# Substitutions in a minibinder against a nucleotidyltransferase domain-containing protein

Our target is a nucleotidyltransferase domain-containing protein from Eubacteriales.

Target sequence: MRSVSLTNDRGLKRILDIMERCSEKVDVKIMSIVLYGARAKGDKTSQSVYEFLVLSNNDTPLDKFILFNETVKLELLSEKYLNVNILNYTPEIFEEILYKDEMVGTFLYMICRENIILYDRYGTFMSIKERMLNSKIKSEEIFLRQCIEFSKKIGSEKWVRKFDKTLMHYMYRNNRKRL

Starting binder: MSRKERKKKKVKKLIEEFQEFTSEIISDVLKYIKKNKLSPRESMKEYAKFQIIQNILLRELVKEIEKVLK

In silico complex, binder last:
Amino acid sequence: MRSVSLTNDRGLKRILDIMERCSEKVDVKIMSIVLYGARAKGDKTSQSVYEFLVLSNNDTPLDKFILFNETVKLELLSEKYLNVNILNYTPEIFEEILYKDEMVGTFLYMICRENIILYDRYGTFMSIKERMLNSKIKSEEIFLRQCIEFSKKIGSEKWVRKFDKTLMHYMYRNNRKRL
Amino acid sequence: MSRKERKKKKVKKLIEEFQEFTSEIISDVLKYIKKNKLSPRESMKEYAKFQIIQNILLRELVKEIEKVLK
Repeated sequence: MRSVSLTNDRGLKRILDIMERCSEKVDVKIMSIVLYGARAKGDKTSQSVYEFLVLSNNDTPLDKFILFNETVKLELLSEKYLNVNILNYTPEIFEEILYKDEMVGTFLYMICRENIILYDRYGTFMSIKERMLNSKIKSEEIFLRQCIEFSKKIGSEKWVRKFDKTLMHYMYRNNRKRL
Repeated sequence: MSRKERKKKKVKKLIEEFQEFTSEIISDVLKYIKKNKLSPRESMKEYAKFQIIQNILLRELVKEIEKVLK
């Protein structure tokens, strides 16, 4: 039986059940499930997006990893859970991005700062979170300044615009049906 | 067709367009990985960038659905 810290939120419980079923179906081992964003901060409404960070075992091959991610998203859509975002990484890649990627690492740093851990096998997420938050070297100051600067631009309308520039390539094909 | 049925049809169409778009991007990411012979580690990092983009698009989809249902 998997140990899960549950709230009185029936939607949360159902979403977690779907994730577990999908992980069993595609044979992917979940190491951690972490809630972040509005629902983790206590500033949520019932319409707020559920936002999860999922850590899948480091040994997970890319094709299984993608199959799991897309299967979960399809199952959630089929059950009318339209307001769910999932980020899924292996622990090793999560930690590397957190330290080395300025843009995506800023998002992940904000997750480490404020979250609710719903499941954490062997303290996988907790260990990474503590290392990140307890780093006290000169590069940590530079990293935090960059994260704060990007967070201001990224967590507001400016963040959306910066991603819009990156997304313009992909969204170009999203089509002109409205035109 | 009732107002409720028209709204359901619009929502279904929005979801289908999102699924098609993200499926195309995933296919493009996989082709890029294969063409450039990325290591497993590099491949996971490329897919990680896609996940952020997909989450942003999902937020926009939710906003569009809410407009339709209003």

Every structure and binding outcome here is a computed prediction, with no experiment behind it.

Step 1. The binder with E24K and L58A is predicted to be comparable to the starting design, our current lead. Binder Glu24, on helix 1, has no steady partner, while Leu58, on helix 2, rests against target Val84 and Asn85. Alanine would shrink that contact, but the variant cannot be placed reliably, so its interface is unknown. We keep the lead.

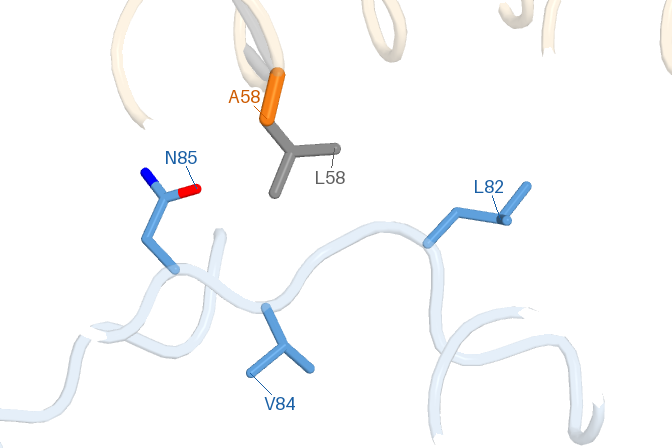
L58A overlaid on the earlier pose near target Leu82, Val84 and Asn85, with the old side chain gray, the new one orange and target residues blue. These views use one predicted model apiece and draw its polar contacts as dashes; the description keeps to bonds found in a majority of the models.

Step 2. I53L may leave the binder about as potent as the current lead, according to the prediction. On binder helix 2, Ile53 has no consistent contact, whereas leucine meets target Trp159 and Phe163. Elsewhere, binder Arg41 loses its packing against target Glu92. The gain and loss may offset each other, and isoleucine stays.

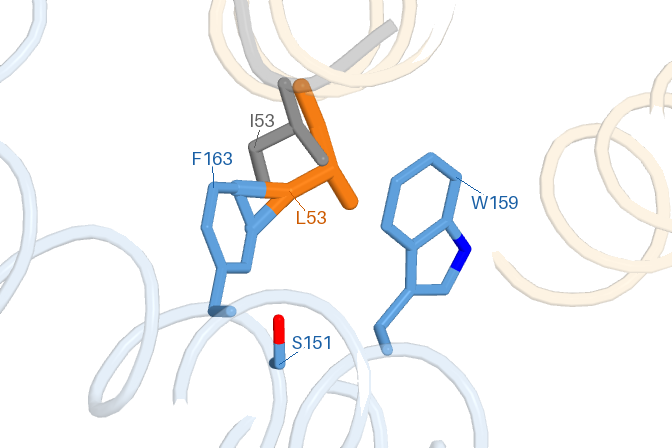
I53L near target Ser151, Trp159 and Phe163, with the old binder overlaid on the new pose.

Step 3. A quick look at L58W: it seems binding-neutral in the prediction. A bulky ring replaces the binder leucine lying against target Val84 and Asn85. No dependable pose emerges, so we cannot tell whether the ring fits, and we keep leucine.

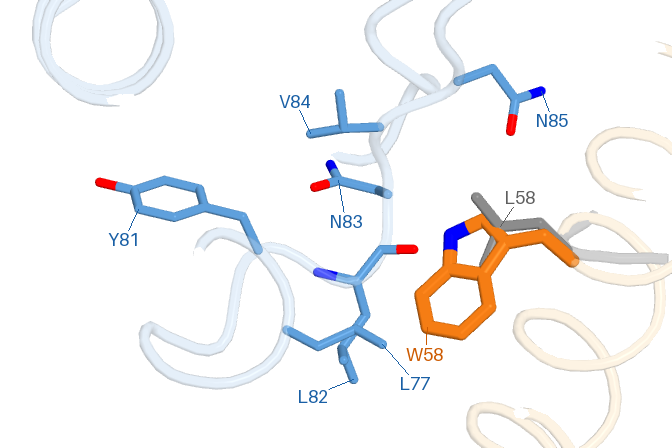
L58W overlaid on the earlier pose, near target Leu77, Tyr81, Val84 and Asn85.

Step 4. Here R59P keeps predicted binding steady. Binder Arg59 gives up its salt bridge to target Glu51, and proline touches target Val49. Meanwhile, binder Tyr32 gains a hydrogen bond to target Lys153, binder Lys49 a salt bridge to target Asp101, and binder Asn55 contact with target Leu87. These may compensate, although proline usually strains a helix. The lead is unchanged.

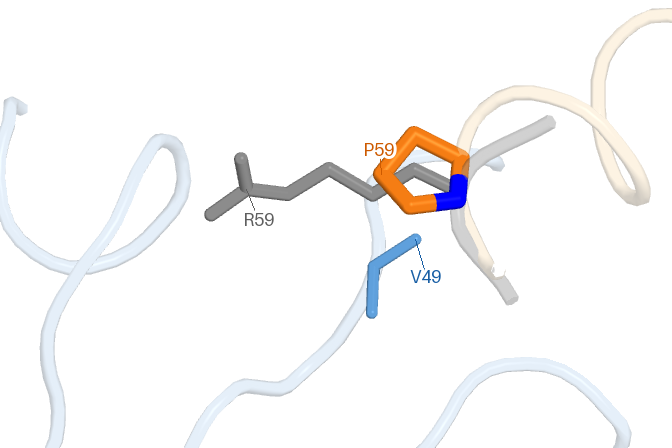
R59P beside target Val49, with the old binder overlaid on the new pose.

Step 5. E24Y, Q51Y and I53Y make predicted binding weaker. Of these binder positions, only Gln51 has steady partners, lying against target Leu87 and hydrogen-bonding to the backbone of Asn88. A rigid tyrosine might fail to reproduce that bond, but with three substitutions and an uncertain pose, the cause remains open. We drop all three.

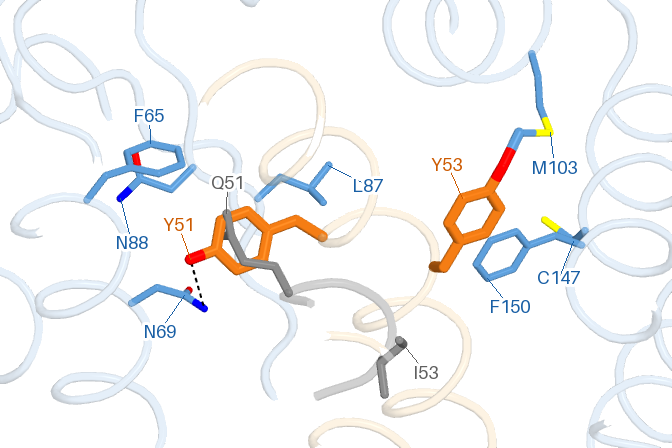
Q51Y and I53Y with target residues including Leu87, Asn88, Met103 and Phe150.

Step 6. The binder with F21Y is a comparable predicted hit to the current lead. Phe21, on binder helix 1, has no stable partner. Tyrosine adds a hydroxyl, hydrogen-bonds to target Ser156 and leans against it and Trp159. Binder Asn55 also gains a hydrogen bond to target Glu51. These added contacts do not explain the tie, and the substitution is left behind.

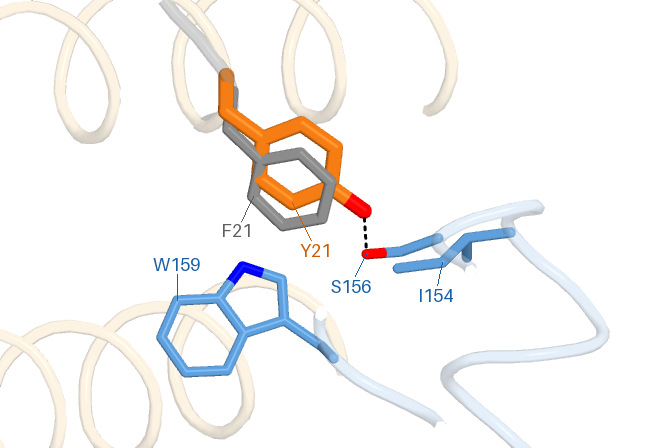
F21Y near target Ile154, Ser156 and Trp159, with the old binder overlaid on the new pose.

Step 7. A48G and I52R are expected to leave the binder about equally potent. Binder Ala48 sits against target Tyr89, which glycine only grazes. Binder Ile52 meets hydrophobic target Leu87, Val104 and Phe107, whereas charged arginine merely brushes Leu87, Met103 and Val104. Binder Leu58 also loses target Asn85. New contacts from binder Ser43 and Met44, to target Leu62 and Thr90 respectively, may compensate. Neither substitution is kept.

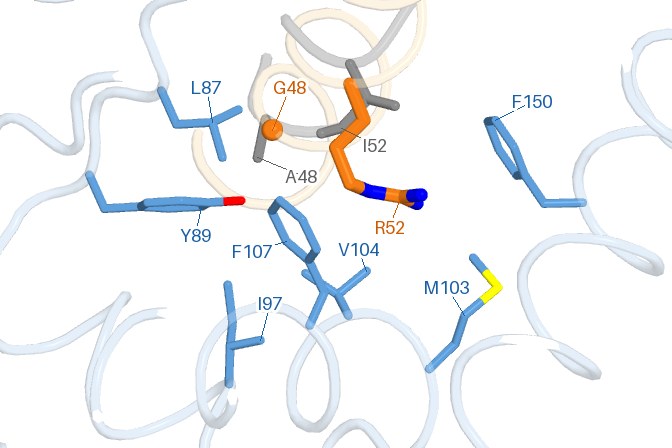
I52R and A48G with target residues including Leu87, Tyr89, Val104 and Phe107.

Step 8. A quick pass on F21H, I33K and R59W: together they seem to hurt predicted binding. Binder Phe21 has no regular partner, and Ile33 only skims target Leu62. Tryptophan cannot replace the salt bridge from binder Arg59 to target Glu51, but step 4 tolerates losing that bridge, so its loss seems an incomplete explanation. The pose is unresolved, and the lead stays.

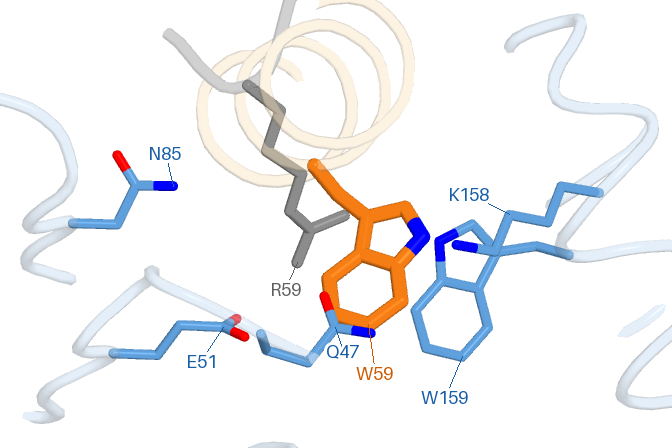
R59W with target Gln47, Glu51, Asn85, Lys158 and Trp159.

Step 9. Here I15D and L57P lower predicted binding. Aspartate puts a charge where binder Ile15 meets hydrophobic target Leu82. Binder Leu57 has no steady contact, but proline there could distort helix 2. Either could matter, and there is no trustworthy pose to consult. We discard both.

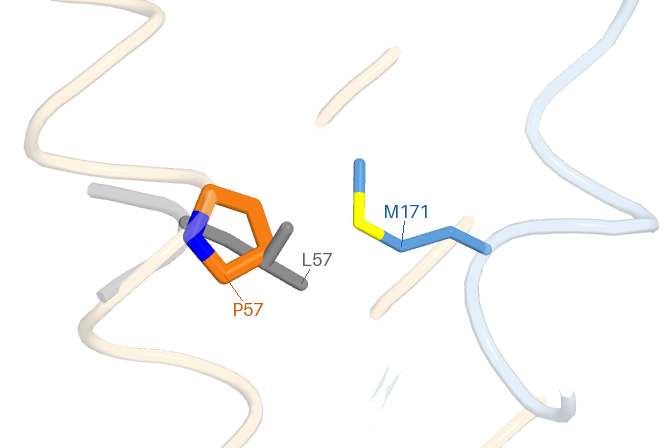
L57P overlaid on the earlier pose, near target Met171.

Step 10. M44P, Q51K and L57A make modelled binding weaker. Binder Met44 nestles among target Leu62, Phe65 and Ile93; binder Gln51 engages target Leu87 and Asn88; binder Leu57 lacks a partner. Losing methionine's nonpolar reach or glutamine's amide could be costly, as could proline in the helix. The variant has no reliable placement, and we reject the set without singling out a cause.

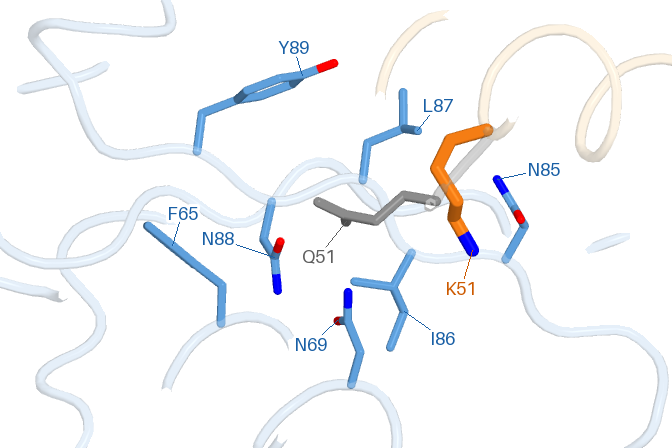
Q51K with target residues including Phe65, Asn69, Leu87 and Asn88.

Step 11. The binder with D28W and K45L is predicted to match the current lead. Binder position 28 has no lasting contact before or after. Binder Lys45 forms a salt bridge with target Glu96, while leucine settles against target Ile93 and Ile97. Binder Arg41 also loses packing with target Glu92. Nonpolar contact may substitute for the charge pair, but we retain the lead.

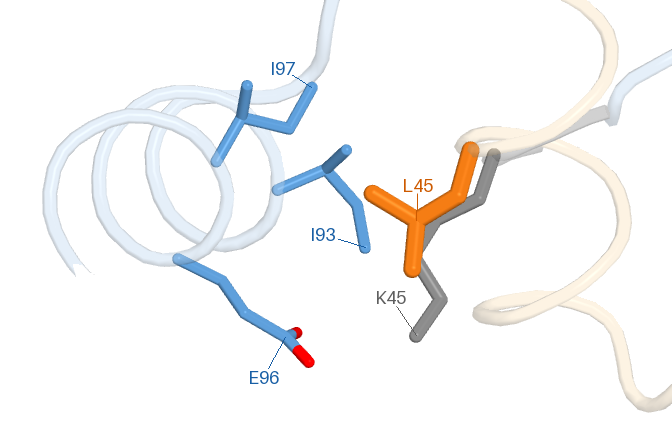
K45L with target Ile93, Glu96 and Ile97.

Step 12. N55K and L57V may leave predicted potency about equal to the current lead's. Binder Asn55 lies against target Asn85, and lysine brings extra length and a charge there; binder Leu57 has no steady contact to lose. Without a settled pose, contacts cannot explain the tie. Neither substitution goes forward.

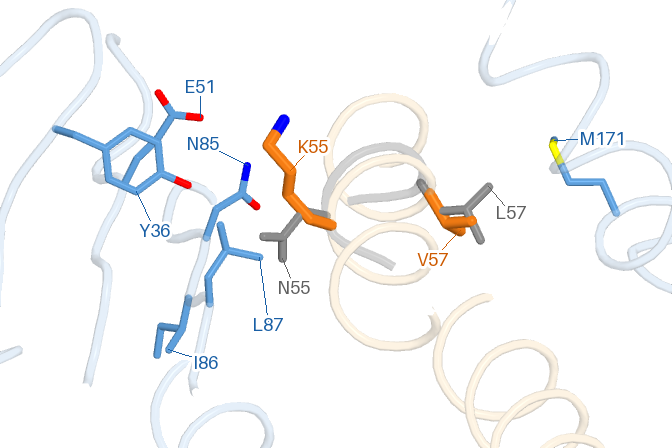
N55K and L57V overlaid on the earlier pose, near target Tyr36, Glu51, Asn85 and Met171.

Step 13. A quick look at I52V: it seems to help predicted binding. Valine, one carbon smaller, keeps target Val104 and Phe107 and exchanges Leu87 for Phe143. Binder Ile53 now reaches target Met103, while binder Asn55 touches target Tyr36 and hydrogen-bonds to target Glu51. In return, binder Arg41 loses packing with target Glu92, and binder Tyr47 its hydrogen bond to target Asn69. The smaller hydrophobic side chain may let helix 2 seat better. This becomes the current lead.

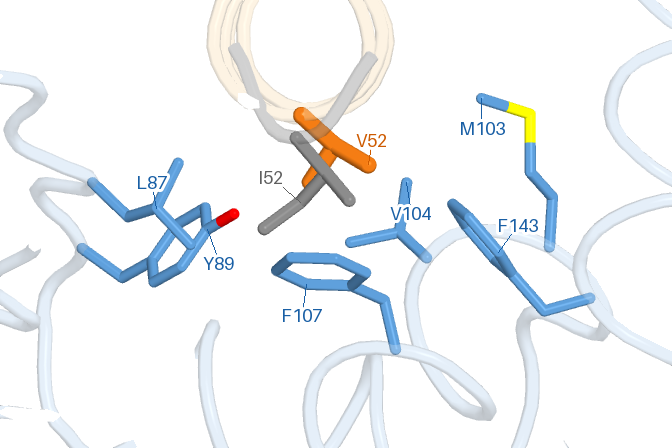
I52V near target Leu87, Val104, Phe107 and Phe143, with the old binder overlaid on the new pose.

Step 14. Here E24A and E46V keep computed binding steady. In the new lead, binder Glu24 forms a salt bridge with target Lys158, and binder Glu46 brushes target Phe150 and Lys153. Neither replacement holds a contact. Binder Lys49 also ceases to sit near target Lys153, so relief of that repulsion may balance the lost bridge. We keep both glutamates.

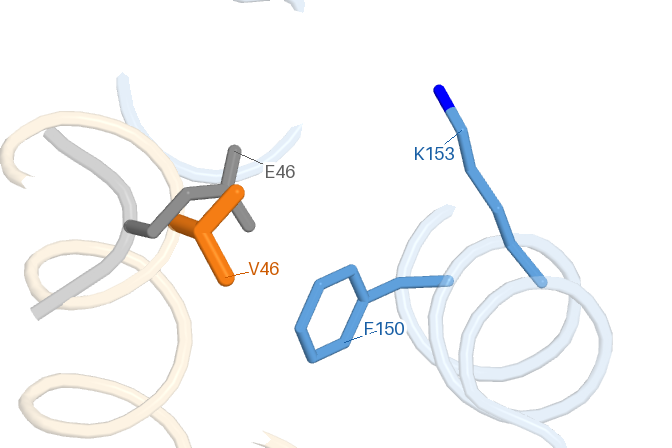
E46V with target Phe150 and Lys153.

Step 15. Y47H and E60D make predicted binding essentially no different. Binder Tyr47 now only grazes target Asn69 and Glu70, and histidine finds no steady partner. Binder Glu60 rests against target Lys162, with which the shorter aspartate forms a salt bridge. Binder Lys45 gains packing against target Glu96. These changes may be too modest to matter, and the lead stands.

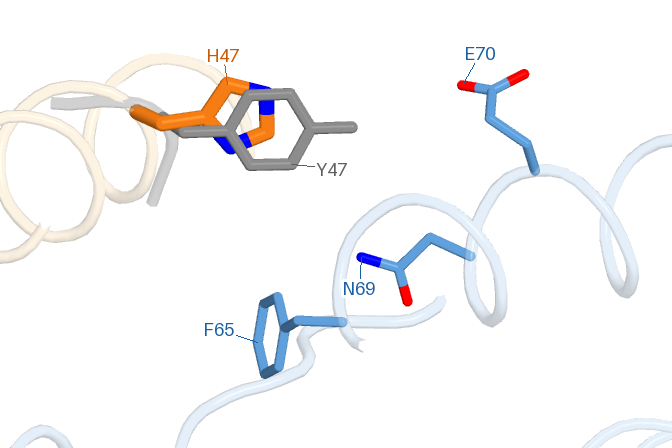
Y47H with target Phe65, Asn69 and Glu70.

Step 16. The binder with I26Q and A48S is predicted to be a far stronger hit than the current lead. Binder Ile26, on helix 1, has no steady contact in that lead, and glutamine lightly touches target Ile66 and Glu70. Binder Ser48 keeps alanine's contact with target Tyr89, and binder Lys45 gains packing with target Glu96. Serine's small hydroxyl may suit the tyrosine, but these contacts hardly explain so large a gain, and neither substitution is tested alone. Both join the lead.

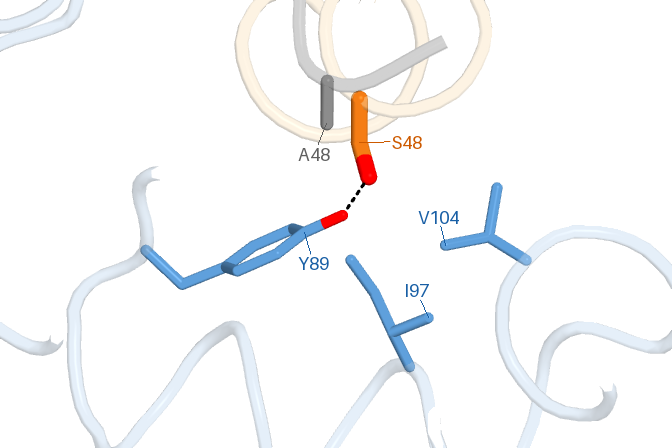
A48S with target Tyr89, Ile97 and Val104.

Step 17. I53L, tried on this newer lead, is expected to leave the binder equally potent. Binder Ile53 now contacts target Met103, Phe150 and Phe163, of which leucine keeps only Phe150. Binder Ile25 and Val29 lose target Trp159 and Phe150 respectively, while binder Arg41 gains packing with target Glu96. As in step 2, either hydrophobic shape seems acceptable. Isoleucine stays.

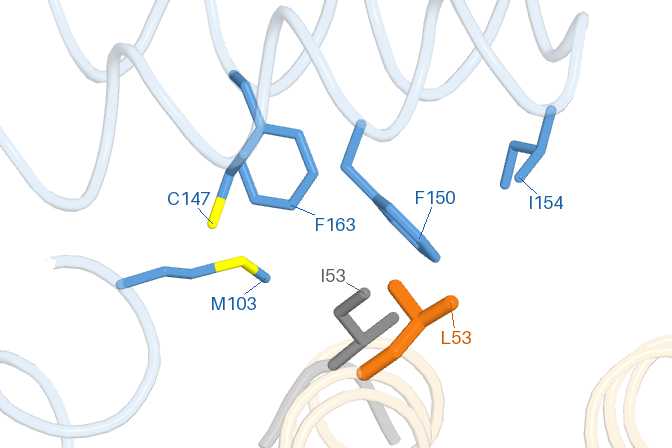
I53L with target residues including Met103, Phe150 and Phe163.

Step 18. A quick pass on F21E, K49M and V62M: together they seem to help predicted binding. Binder Glu21 gives up phenylalanine's contacts with target Lys158 and Trp159. Binder Met49 keeps target Val104, loses Met103 and Phe150, and removes a positive charge near target Lys153. Binder Met62 keeps target Gln47 and Val49 and extends to Asn83. Elsewhere, binder Glu66 gains target Thr45, while binder Val29, Val52 and Ile53 lose target Phe150, Val104 and Met103 respectively. Less repulsion and longer reach may outweigh the losses, though we cannot apportion credit. All three are kept.

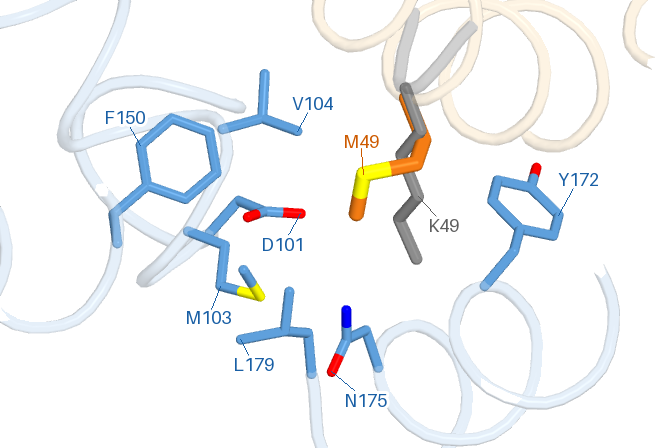
K49M with target residues including Asp101, Met103, Val104 and Phe150.

The best design therefore carries F21E, I26Q, A48S, K49M, I52V and V62M. It is predicted to bind far better than the start, and its interface is modelled with confidence.

Final binder: MSRKERKKKKVKKLIEEFQEETSEIQSDVLKYIKKNKLSPRESMKEYSMFQVIQNILLRELMKEIEKVLK

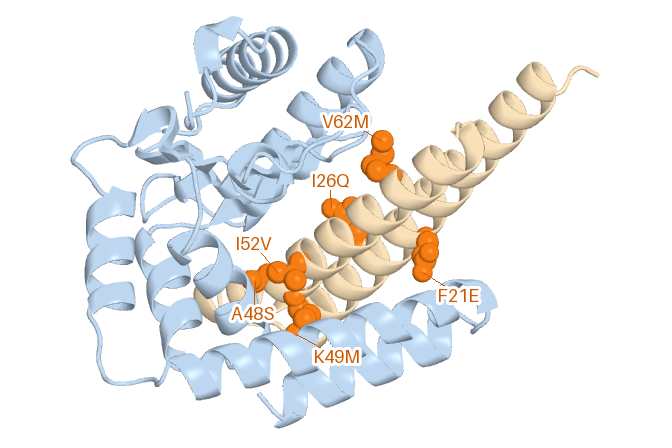
The final complex, with the target pale blue, the binder pale orange and side chains that differ from the start as orange spheres.

So what does this target want? The predictions favor an interface carried by binder helix 2, with Ile15 on helix 1 adding contact to target Leu82. Nonpolar side chains run along it: binder Met44 and Tyr47 cover the patch formed by target Leu62, Phe65, Ile66 and Ile93, and binder Met49, Val52 and Ile56 meet target Val104 or Phe107. Further along, binder Leu58 and Met62 lie against target Val49 and Asn83. Only valine at binder position 52 shows a predicted benefit in isolation.

Between these, the predictions favor polar side chains with matching partners. In the final model, binder Ser48 hydrogen-bonds to target Tyr89, binder Gln51 to the backbone of target Asn88, binder Gln54 to target Lys73, and binder Asn55 to target Tyr36, Glu51 and Asn85. Positive binder residues pair with the target's glutamates: Arg41 with Glu92 and Glu96, Lys45 with Glu96, and Arg59 with Glu51, although the last two appear replaceable.

The predictions disfavor combinations that put proline at binder position 44 or 57, a charge at 15 or 33, or tyrosine or lysine at 51, though none of these is tested alone. Nor do extra contacts reliably help. They favor keeping the polar partners in place, with compact side chains at binder positions 48 and 52 and, more tentatively, uncharged, flexible ones at 49 and 62.